# Mutating a minibinder against a putative Clostridium endonuclease

The target is a putative restriction endonuclease domain-containing protein from Clostridium.

Target sequence: MRNYIGDVFYTEDEFEDIQANFNGKAEYDNGAIYLSSNTSQKHNIILNNINAYLTLYFREKNCRAYTEQIEVIFKSENDIKKYKPDIFVMCGNAEKKGESFLTSPKIIFEILSKSTSKLDKGAKYYTYEKYGVLEYNLVDQNGFIIQHTLIDGLYEITNTFKKGDKYISSIFTDLIIDIDLIFSE

Starting binder sequence: SVEEEAQRVFEEVREKAQTPPYYLDGEWDKLLNGDNEEISEFLVELIRLLKANNIVLRVVNGELMAKKRKQ

The two are predicted to dock like this:
């Protein structure tokens, strides 16, 4: 069911045109378009810190970390969402459409900002749960992470991390990162 | 203190998590962030208390639910 209440509906083709002319992140959710062009230095530092460890960990493995500008398409009969997670891990022989993935990531991190927080805790949360993303991490820029793990089709909070802790993936249990290093400037 | 406030809210959540229907007042977003959009030290401490007592938080049909996990 499309969301027509109070807002302009955009087709997928209209989204592609808007995205092509927008210098920033554009995302699509059943006719709604979300534009994001303002990331802080702190957001960038946290993203790069996490990605550096993921890149090294997944070297020589059948997975890879991607950041920011790579689109993941979540699609079913009456549902179409095109998101660009801050950081995601894609494994195996993922199905692609051009430069976009059609396969759900194993792990996603979303780094919260005032402009994106409601999407990350709302529509994205439910989409990642519905489409089988195994681990979803909400990263607060003040040094906190809430880890959700997909258990019997539903997310469950499996851990929280703060200064002095070690992040441990619920999926790759030897993927361990000092929280202080994630938030180090 | 943050720890005292987290302990007080934890006791309320623990009581609700013991018997059906397990639902808490308010939406998931409000519990996790209060009225701001950042994860707070209070919330992290609350979730750590819940985990230590084998209590799971989930969102079901737009309602926040707390349930003690079976062993």
């Amino acid at each position: 069911m499309r969301n027509y209440i109070g807002d302009v509906f955009y087709t997928e083709d209209e989204f592609e045109d808007i995205q092509a002319n927008f210098n920033g992140k554009a995302e699509y959710d059943n006719g709604a378009i979300y534009l994001s062009s303002n990331t802080s230095q702190k957001h960038n530092i946290i993203l790069n810190n996490i990605n550096a460890y993921l890149t090294l960990y997944f070297r020589e493995k059948n997975c890879r970390a991607y950041t920011e500008q790579i689109e993941v398409i979540f699609k079913s009969e009456n549902d179409i969402k095109k998101y660009k997670p801050d950081i995601f891990v894609m494994c195996g022989n993922a199905e692609k459409k051009g430069e976009s993935f059609l396969t759900s990531p194993k792990i996603i991190f979303e780094i919260l900002s005032k402009s994106t927080s409601k999407l990350d805790k709302g529509a994205k949360y439910y989409t990642y749960e519905k489409y089988g993303v195994l681990e979803y991490n909400l990263v607060d820029q003040n040094g906190f992470i809430i880890q959700h793990t997909l258990i019997d089709g539903l997310y469950e909070i499996t851990n929280t991390f703060k200064k002095g802790d070690k992040y441990i993936s619920s999926i790759f249990t030897d993927l361990i990162i000092d929280i202080d290093l994630i938030f180090s400037e | 203190s943050v720890e005292e406030e987290a302990q007080r809210v934890f006791e309320e959540v623990r009581e609700k998590a013991q018997t059906p229907p397990y639902y808490l007042d308010g939406e998931w977003d409000k519990l996790l962030n209060g009225d701001n959009e950042e994860i707070s030290e209070f919330l992290v401490e609350l979730i750590r208390l819940l985990k230590a007592n084998n209590i799971v938080l989930r969102v079901v049909n737009g309602e926040l639910m707390a349930k003690k996990r079976k062993q």

All structures and binding effects described here were predicted by computation, and none was measured.

## Variant 1

Binder isoleucine 39 was mutated to tryptophan and arginine 48 to leucine, both in the second helix. Ile39 had rested on a largely hydrophobic target patch of Leu112, Leu138, Asp140, Phe144 and Ile146, while Arg48 lay near the similarly charged target Lys162.

Predicted affinity fell. No reliable complex emerged, but tryptophan may have been too bulky for the patch.

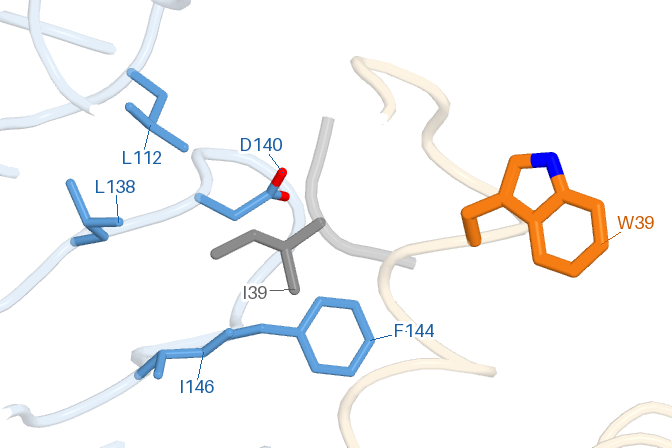
Isoleucine 39 to tryptophan, overlaid on the parent pose, with the old side chain gray, the new one orange and target residues, including Leu112 and Phe144, blue. Only one of the repeated predictions is pictured each time, with dashes for its possible hydrogen bonds; some don't hold up in repeat predictions, and the text doesn't count them.

## Variant 2

Isoleucine 39 was changed to arginine, lysine 51 to threonine and valine 59 to methionine. Ile39 had occupied the hydrophobic patch, Lys51 had hydrogen-bonded to target Thr158 and Asn159, and Val59, in the first strand, had touched target Tyr126.

The mutations were predicted to weaken binding. The binder's placement was uncertain, though a charge on the hydrophobic patch was a plausible cost.

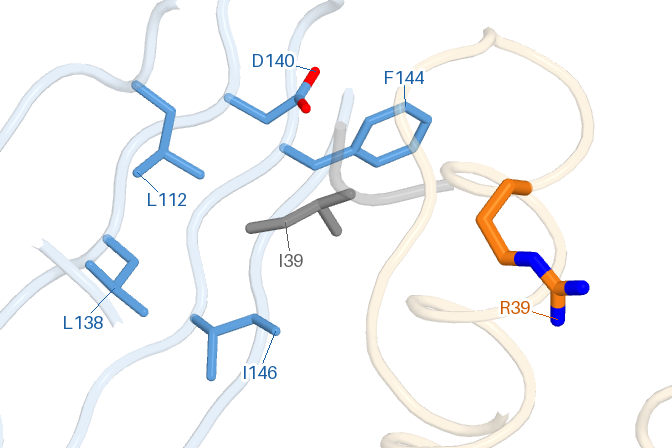
Isoleucine 39 to arginine on the parent pose, near target Leu138, Asp140 and Ile146.

## Variant 3

This variant combined tryptophan 28 to phenylalanine, lysine 51 to serine and leucine 57 to aspartate. Loop residue Trp28 had lacked a steady contact, Lys51 had engaged target Thr158 and Asn159, and strand residue Leu57 had met target Ile157.

Predicted affinity fell sharply, leaving no dependable pose. Aspartate probably made a poor neighbor for isoleucine, although its effect was not isolated.

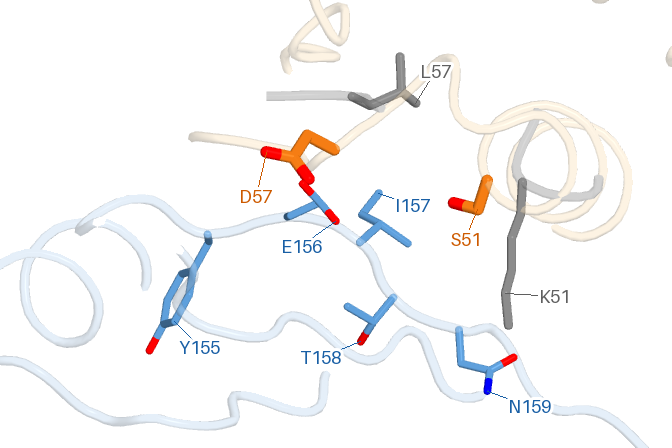
Leucine 57 to aspartate and lysine 51 to serine on the parent pose, beside target Ile157, Thr158 and Asn159.

## Variant 4

Arginine 48, near target Lys162, was mutated to valine, and leucine 57, against target Ile157, to arginine.

Predicted affinity was much lower, and the binder could not be placed reliably. Both charges at position 57 had now accompanied large losses, suggesting a preference for a nonpolar residue.

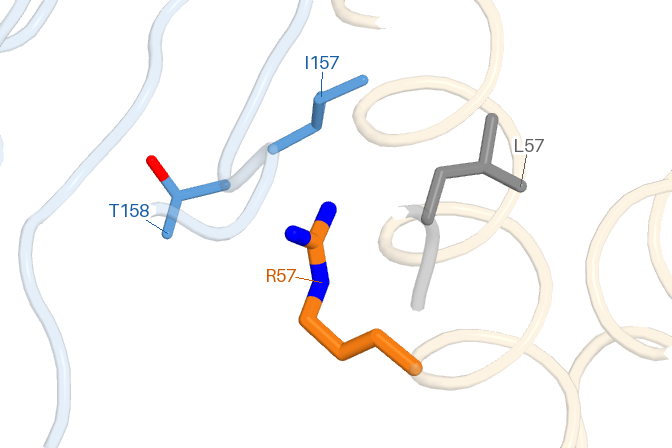
Leucine 57 to arginine on the parent pose, with target Ile157 and Thr158.

## Variant 5

Glutamate 45, a helix residue salt-bridged to target Lys162, was changed to glutamine, and valine 59, against target Tyr126, to alanine.

The pair was predicted to weaken binding greatly. Without a trustworthy structure, either the lost charge or the smaller nonpolar side chain could have been responsible.

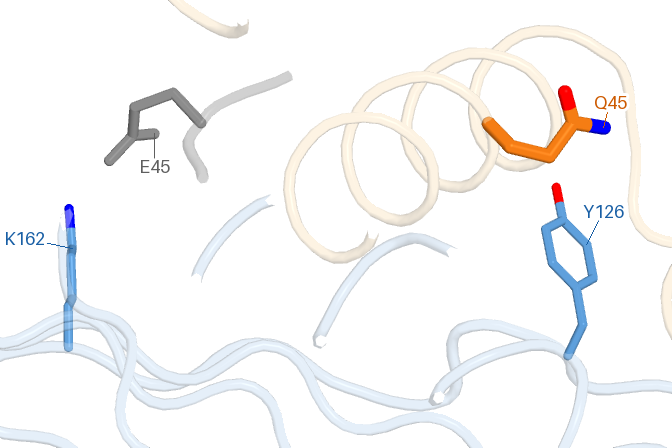
Glutamate 45 to glutamine on the parent pose, with target Tyr126 and Lys162.

## Variant 6

Isoleucine 39, on the hydrophobic patch, was mutated to methionine, and glutamate 45, the partner of target Lys162, to glutamine.

Predicted affinity was about the same, so the parent sequence stayed. The binder shifted: Met39 had no stable contact, Gln45 only grazed target Lys162, and binder Ser40 reached target Phe144. This tolerance of glutamine pointed to Ala59 as the likelier problem in variant 5.

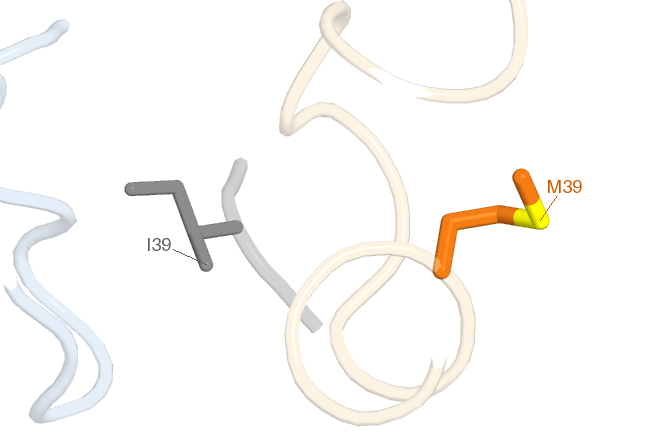
Isoleucine 39 to methionine, with the parent overlaid on the new pose and no target residue close enough to draw.

## Variant 7

Glutamate 38 was changed to lysine and arginine 48 to alanine. Each had faced a like charge, target Asp140 and Lys162 respectively, and Glu38 had hydrogen-bonded to target Asn142.

Predicted affinity held steady, and neither mutation was kept. Lys38 only brushed target Asp140 and Asn142, and Ala48 made no lasting contact. Reduced repulsion may have offset the lost hydrogen bond.

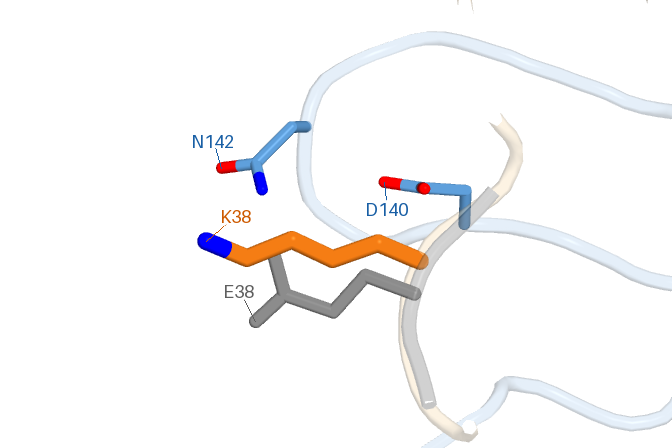
Glutamate 38 to lysine beside target Asp140 and Asn142.

## Variant 8

Leucine 32, a loop residue without a steady partner, was mutated to glutamate, and arginine 58 to proline. Arg58 had touched target Leu154 and formed a salt bridge with target Glu156.

Predicted affinity decreased steeply, with no credible pose. Proline lacks both the charge and a backbone NH, so it may have broken the bridge and distorted the first strand.

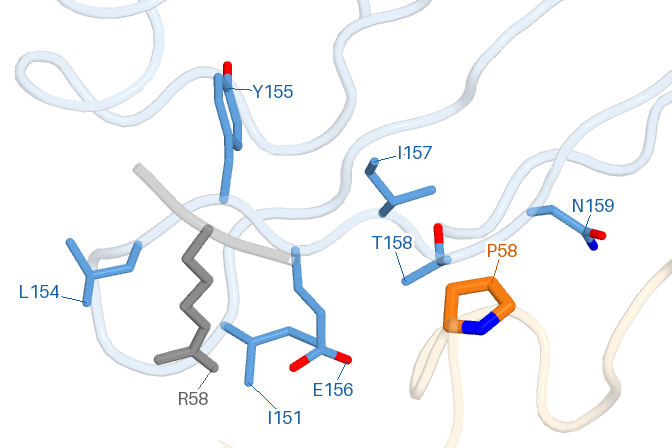
Arginine 58 to proline on the parent pose, near target Leu154, Glu156 and Ile157.

## Variant 9

Asparagine 33, a loop residue skimming target Lys121, was changed to glutamine, and glutamate 45, paired with target Lys162, to tryptophan.

Predicted affinity was essentially unchanged, and the parent sequence remained. Gln33 kept the faint contact while Trp45 found no partner, again suggesting that this salt bridge was dispensable.

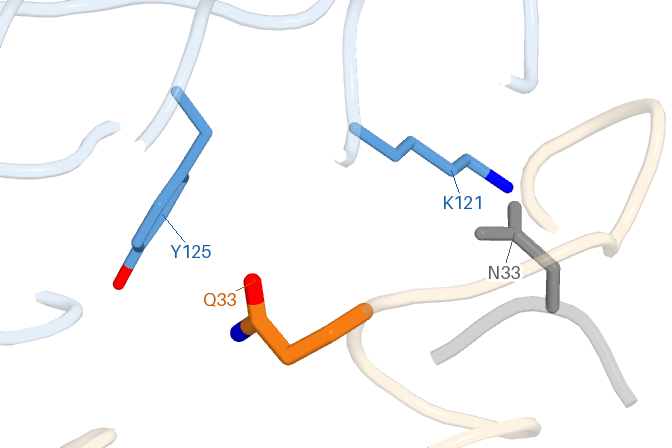
Asparagine 33 to glutamine near target Lys121 and Tyr125, with the parent overlaid on the new pose.

## Variant 10

Glycine 34 was mutated to serine and glutamate 37 to proline. Gly34, in the loop, had made no consistent contact. Glu37, early in the second helix, had touched target Lys114 and Ser117, with backbone hydrogen bonds to target Ser117 and Lys121.

Predicted affinity rose substantially, and this became the parent sequence. Ser34 formed a backbone hydrogen bond to target Asn142, against which Pro37 also settled. The binder shifted, bringing its Trp28 and Asp29 to target Lys121 and its Leu32 to target Leu112. Both mutations restrict backbone freedom, so together they may have organized the loop.

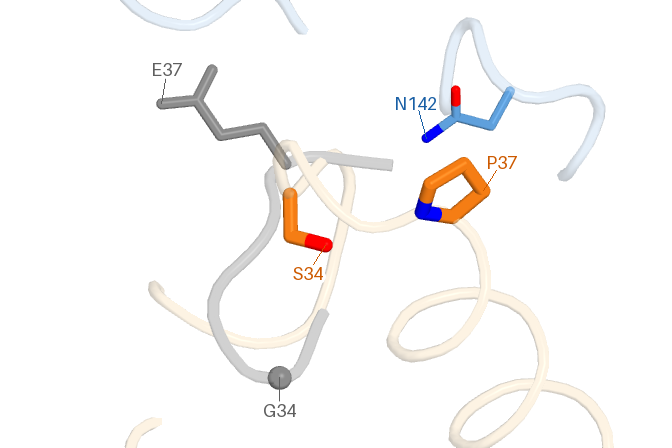
Glutamate 37 to proline and glycine 34 to serine beside target Asn142, with the previous parent overlaid on the new pose.

## Variant 11

Leucine 32 was changed to glycine and valine 56 to glutamate. Leu32 now lay against target Leu112, Asp140 and Ile146, and strand residue Val56 against target Glu156.

Predicted affinity was far lower. In a shifted pose, Gly32 lost its contacts, binder Trp28 left target Lys121, and Glu56 sat beside target Glu156. A looser loop and charge repulsion could both have contributed.

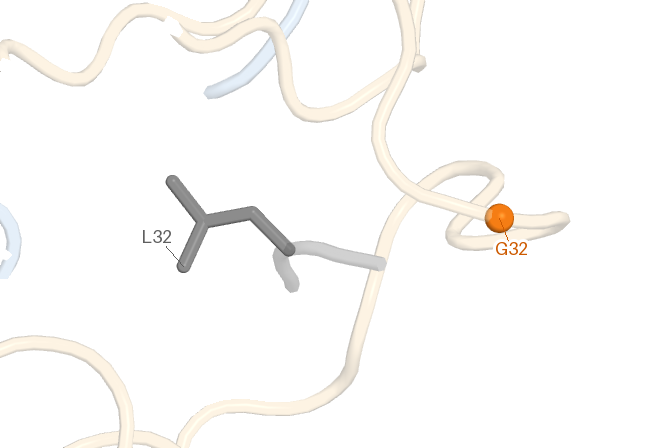
Leucine 32 to glycine, with the parent overlaid on the new pose and no target residue within drawing range.

## Variant 12

Aspartate 25 was mutated to lysine and lysine 51 to leucine. Loop residue Asp25 had no regular partner, while Lys51 had touched target Thr158 and Asn159, hydrogen-bonding to the former's backbone.

Predicted affinity increased, and both mutations were carried forward. Leu51 lay against target Ile157 and Asn159, whereas Lys25 remained unengaged. The new hydrophobic contact was the likelier cause, though the mutations were not tested separately.

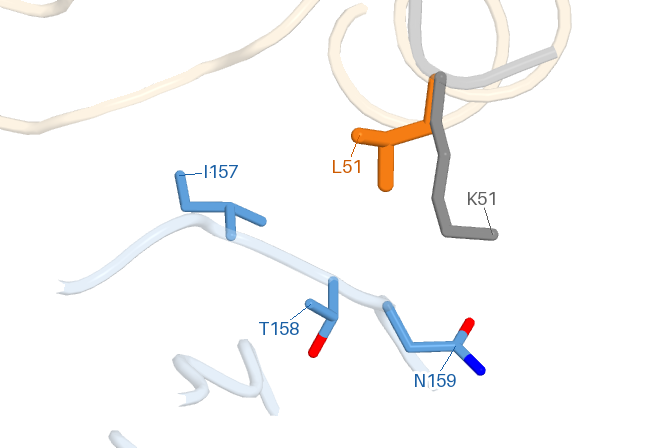
Lysine 51 to leucine with target Ile157, Thr158 and Asn159.

## Variant 13

Asparagine 33 was changed to aspartate and proline 37 to isoleucine. Asn33 had hydrogen-bonded to the backbones of target Leu112 and Gln141, and Pro37 had touched target Asn142.

These changes were predicted to weaken binding. The binder moved, Asp33 disengaged, and Ile37 made a backbone hydrogen bond to target Lys121. Aspartate lacks asparagine's donor group, which, along with the loss of proline's rigidity, may have unsettled the loop.

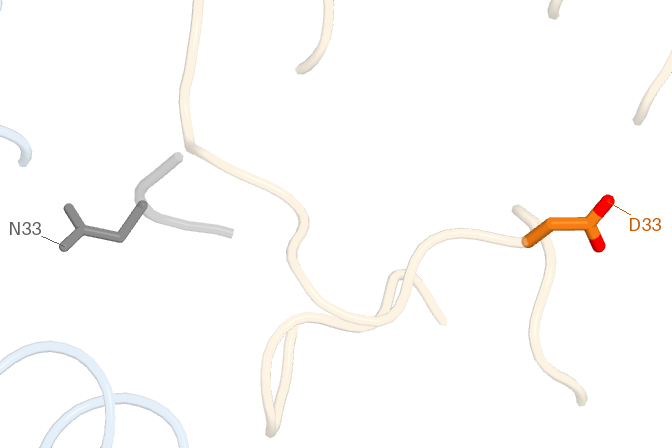
Asparagine 33 to aspartate, with the parent overlaid on the new pose and no target residue near enough to show.

## Variant 14

The mutations were arginine 48 to aspartate, valine 59 to tryptophan and asparagine 61 to phenylalanine. Arg48 now hydrogen-bonded to target Thr160 and paired with target Asp165. Val59 touched target Tyr125, and loop residue Asn61 made a backbone hydrogen bond to target Tyr126.

Predicted affinity fell heavily, and no convincing complex formed. Repulsion from target Asp165 or crowding near the tyrosines could explain the loss.

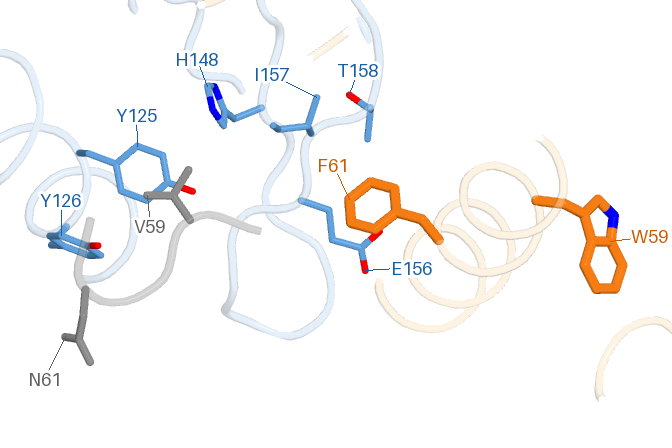
Valine 59 to tryptophan and asparagine 61 to phenylalanine on the parent pose, near target Tyr125, Tyr126 and His148.

## Variant 15

In the loop, leucine 31 was mutated to phenylalanine, leucine 32 to lysine and asparagine 33 to phenylalanine. Leu31 had lacked a stable contact, Leu32 had met target Leu112 and Leu138, and Asn33 had engaged target Leu112, Asp140 and Gln141.

The combination was predicted to strengthen binding and became the parent sequence. Phe31 covered the patch originally held by binder Ile39, Phe33 lay along target Leu112, Ser113, Lys114 and Gln141, and Lys32 made only glancing contacts. Binder Trp28 also reached target Leu138 and His148. The aromatic rings probably covered this surface more fully.

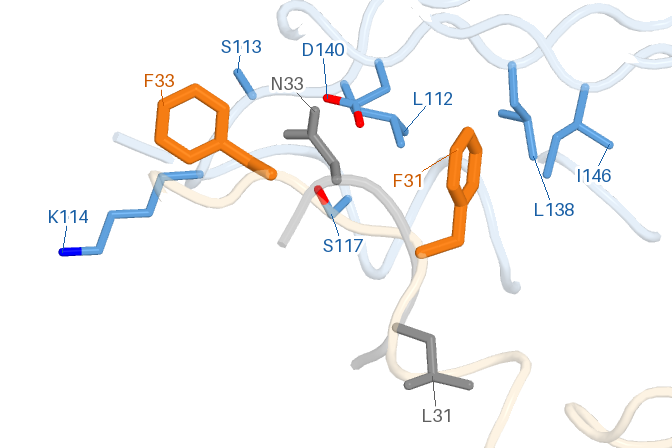
Asparagine 33 to phenylalanine and leucine 31 to phenylalanine, with target Leu112, Lys114, Leu138 and Ile146.

## Variant 16

Phenylalanine 31, on the hydrophobic patch, was changed to lysine, and arginine 58 to tryptophan. Arg58 had touched target Leu154 and Glu156 and hydrogen-bonded to the backbone of target Tyr155.

Predicted affinity decreased. The pose shifted, Lys31 made no steady contact, and Trp58 scarcely reached target Tyr155. Losses in both loop and strand probably mattered.

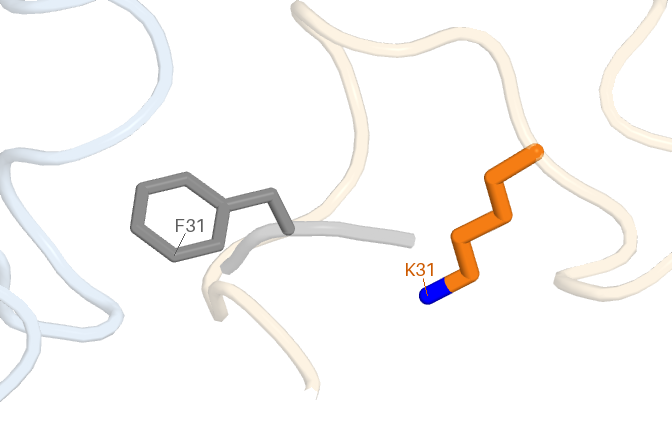
Phenylalanine 31 to lysine, with the parent overlaid on the new pose and no target residue close enough to appear.

## Variant 17

Phenylalanine 33 was returned to asparagine, and glutamate 63 was mutated to serine. Phe33 had contacted target Leu112, Ser113, Lys114 and Gln141, while Glu63, in the second strand, had no persistent partner.

Predicted affinity was much lower, with no reliable pose. Asparagine had served in earlier parents, so the remodelled loop may have come to depend on Phe33, although Ser63 could also have contributed.

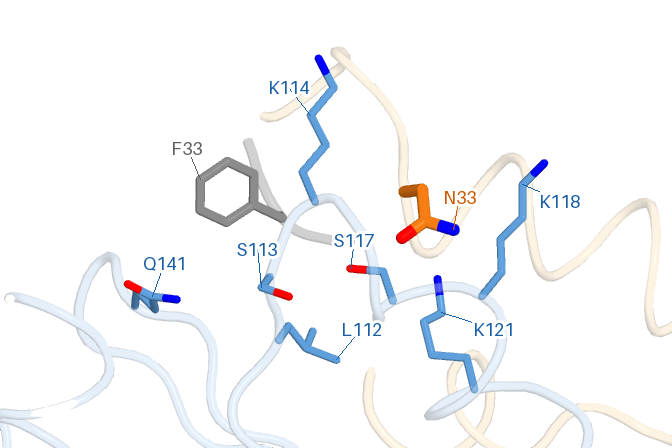
Phenylalanine 33 to asparagine on the parent pose, beside target Leu112, Ser113, Lys114 and Gln141.

## What the predictions favor

Variant 15 was the best design, with far higher predicted affinity than the start and a confidently modelled interface. It carried Lys25, Phe31, Lys32, Phe33, Ser34, Pro37 and Leu51.

Final binder sequence: SVEEEAQRVFEEVREKAQTPPYYLKGEWDKFKFSDNPEISEFLVELIRLLLANNIVLRVVNGELMAKKRKQ

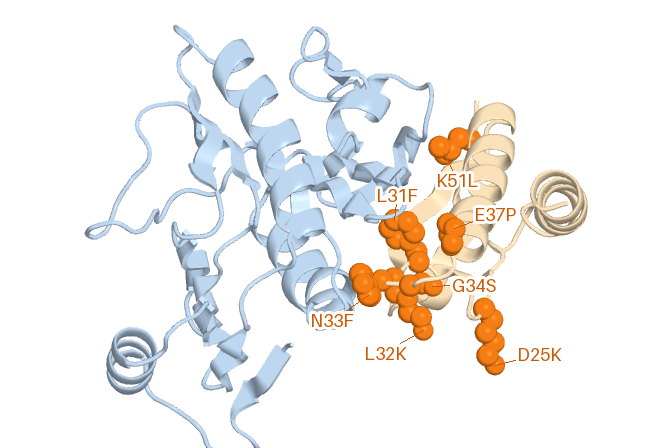
The final complex, with the target pale blue, the binder pale orange and side chains that differ from the start as orange spheres.

The predictions favor an aromatic binder loop, with Trp28, Phe31 and Phe33 covering the surface around target Leu112, Leu138 and Ile146, followed by Ser34 and a rigid Pro37 beside target Asn142. Nonpolar binder residues at 47, 51 and 57 suit target Ile157, and a medium-sized Val59 suits target Tyr125. Binder Arg48 and Arg58 supply polar contacts, while the salt bridge from binder Glu45 appeared optional in the starting design.

The predictions disfavor charge at binder positions 31 and 57, glycine at 32, tryptophan or arginine at 39, acidic residues at 48 and 56, proline at 58, and much smaller or larger residues at 59. Because every variant combined mutations, each of these preferences remains an inference.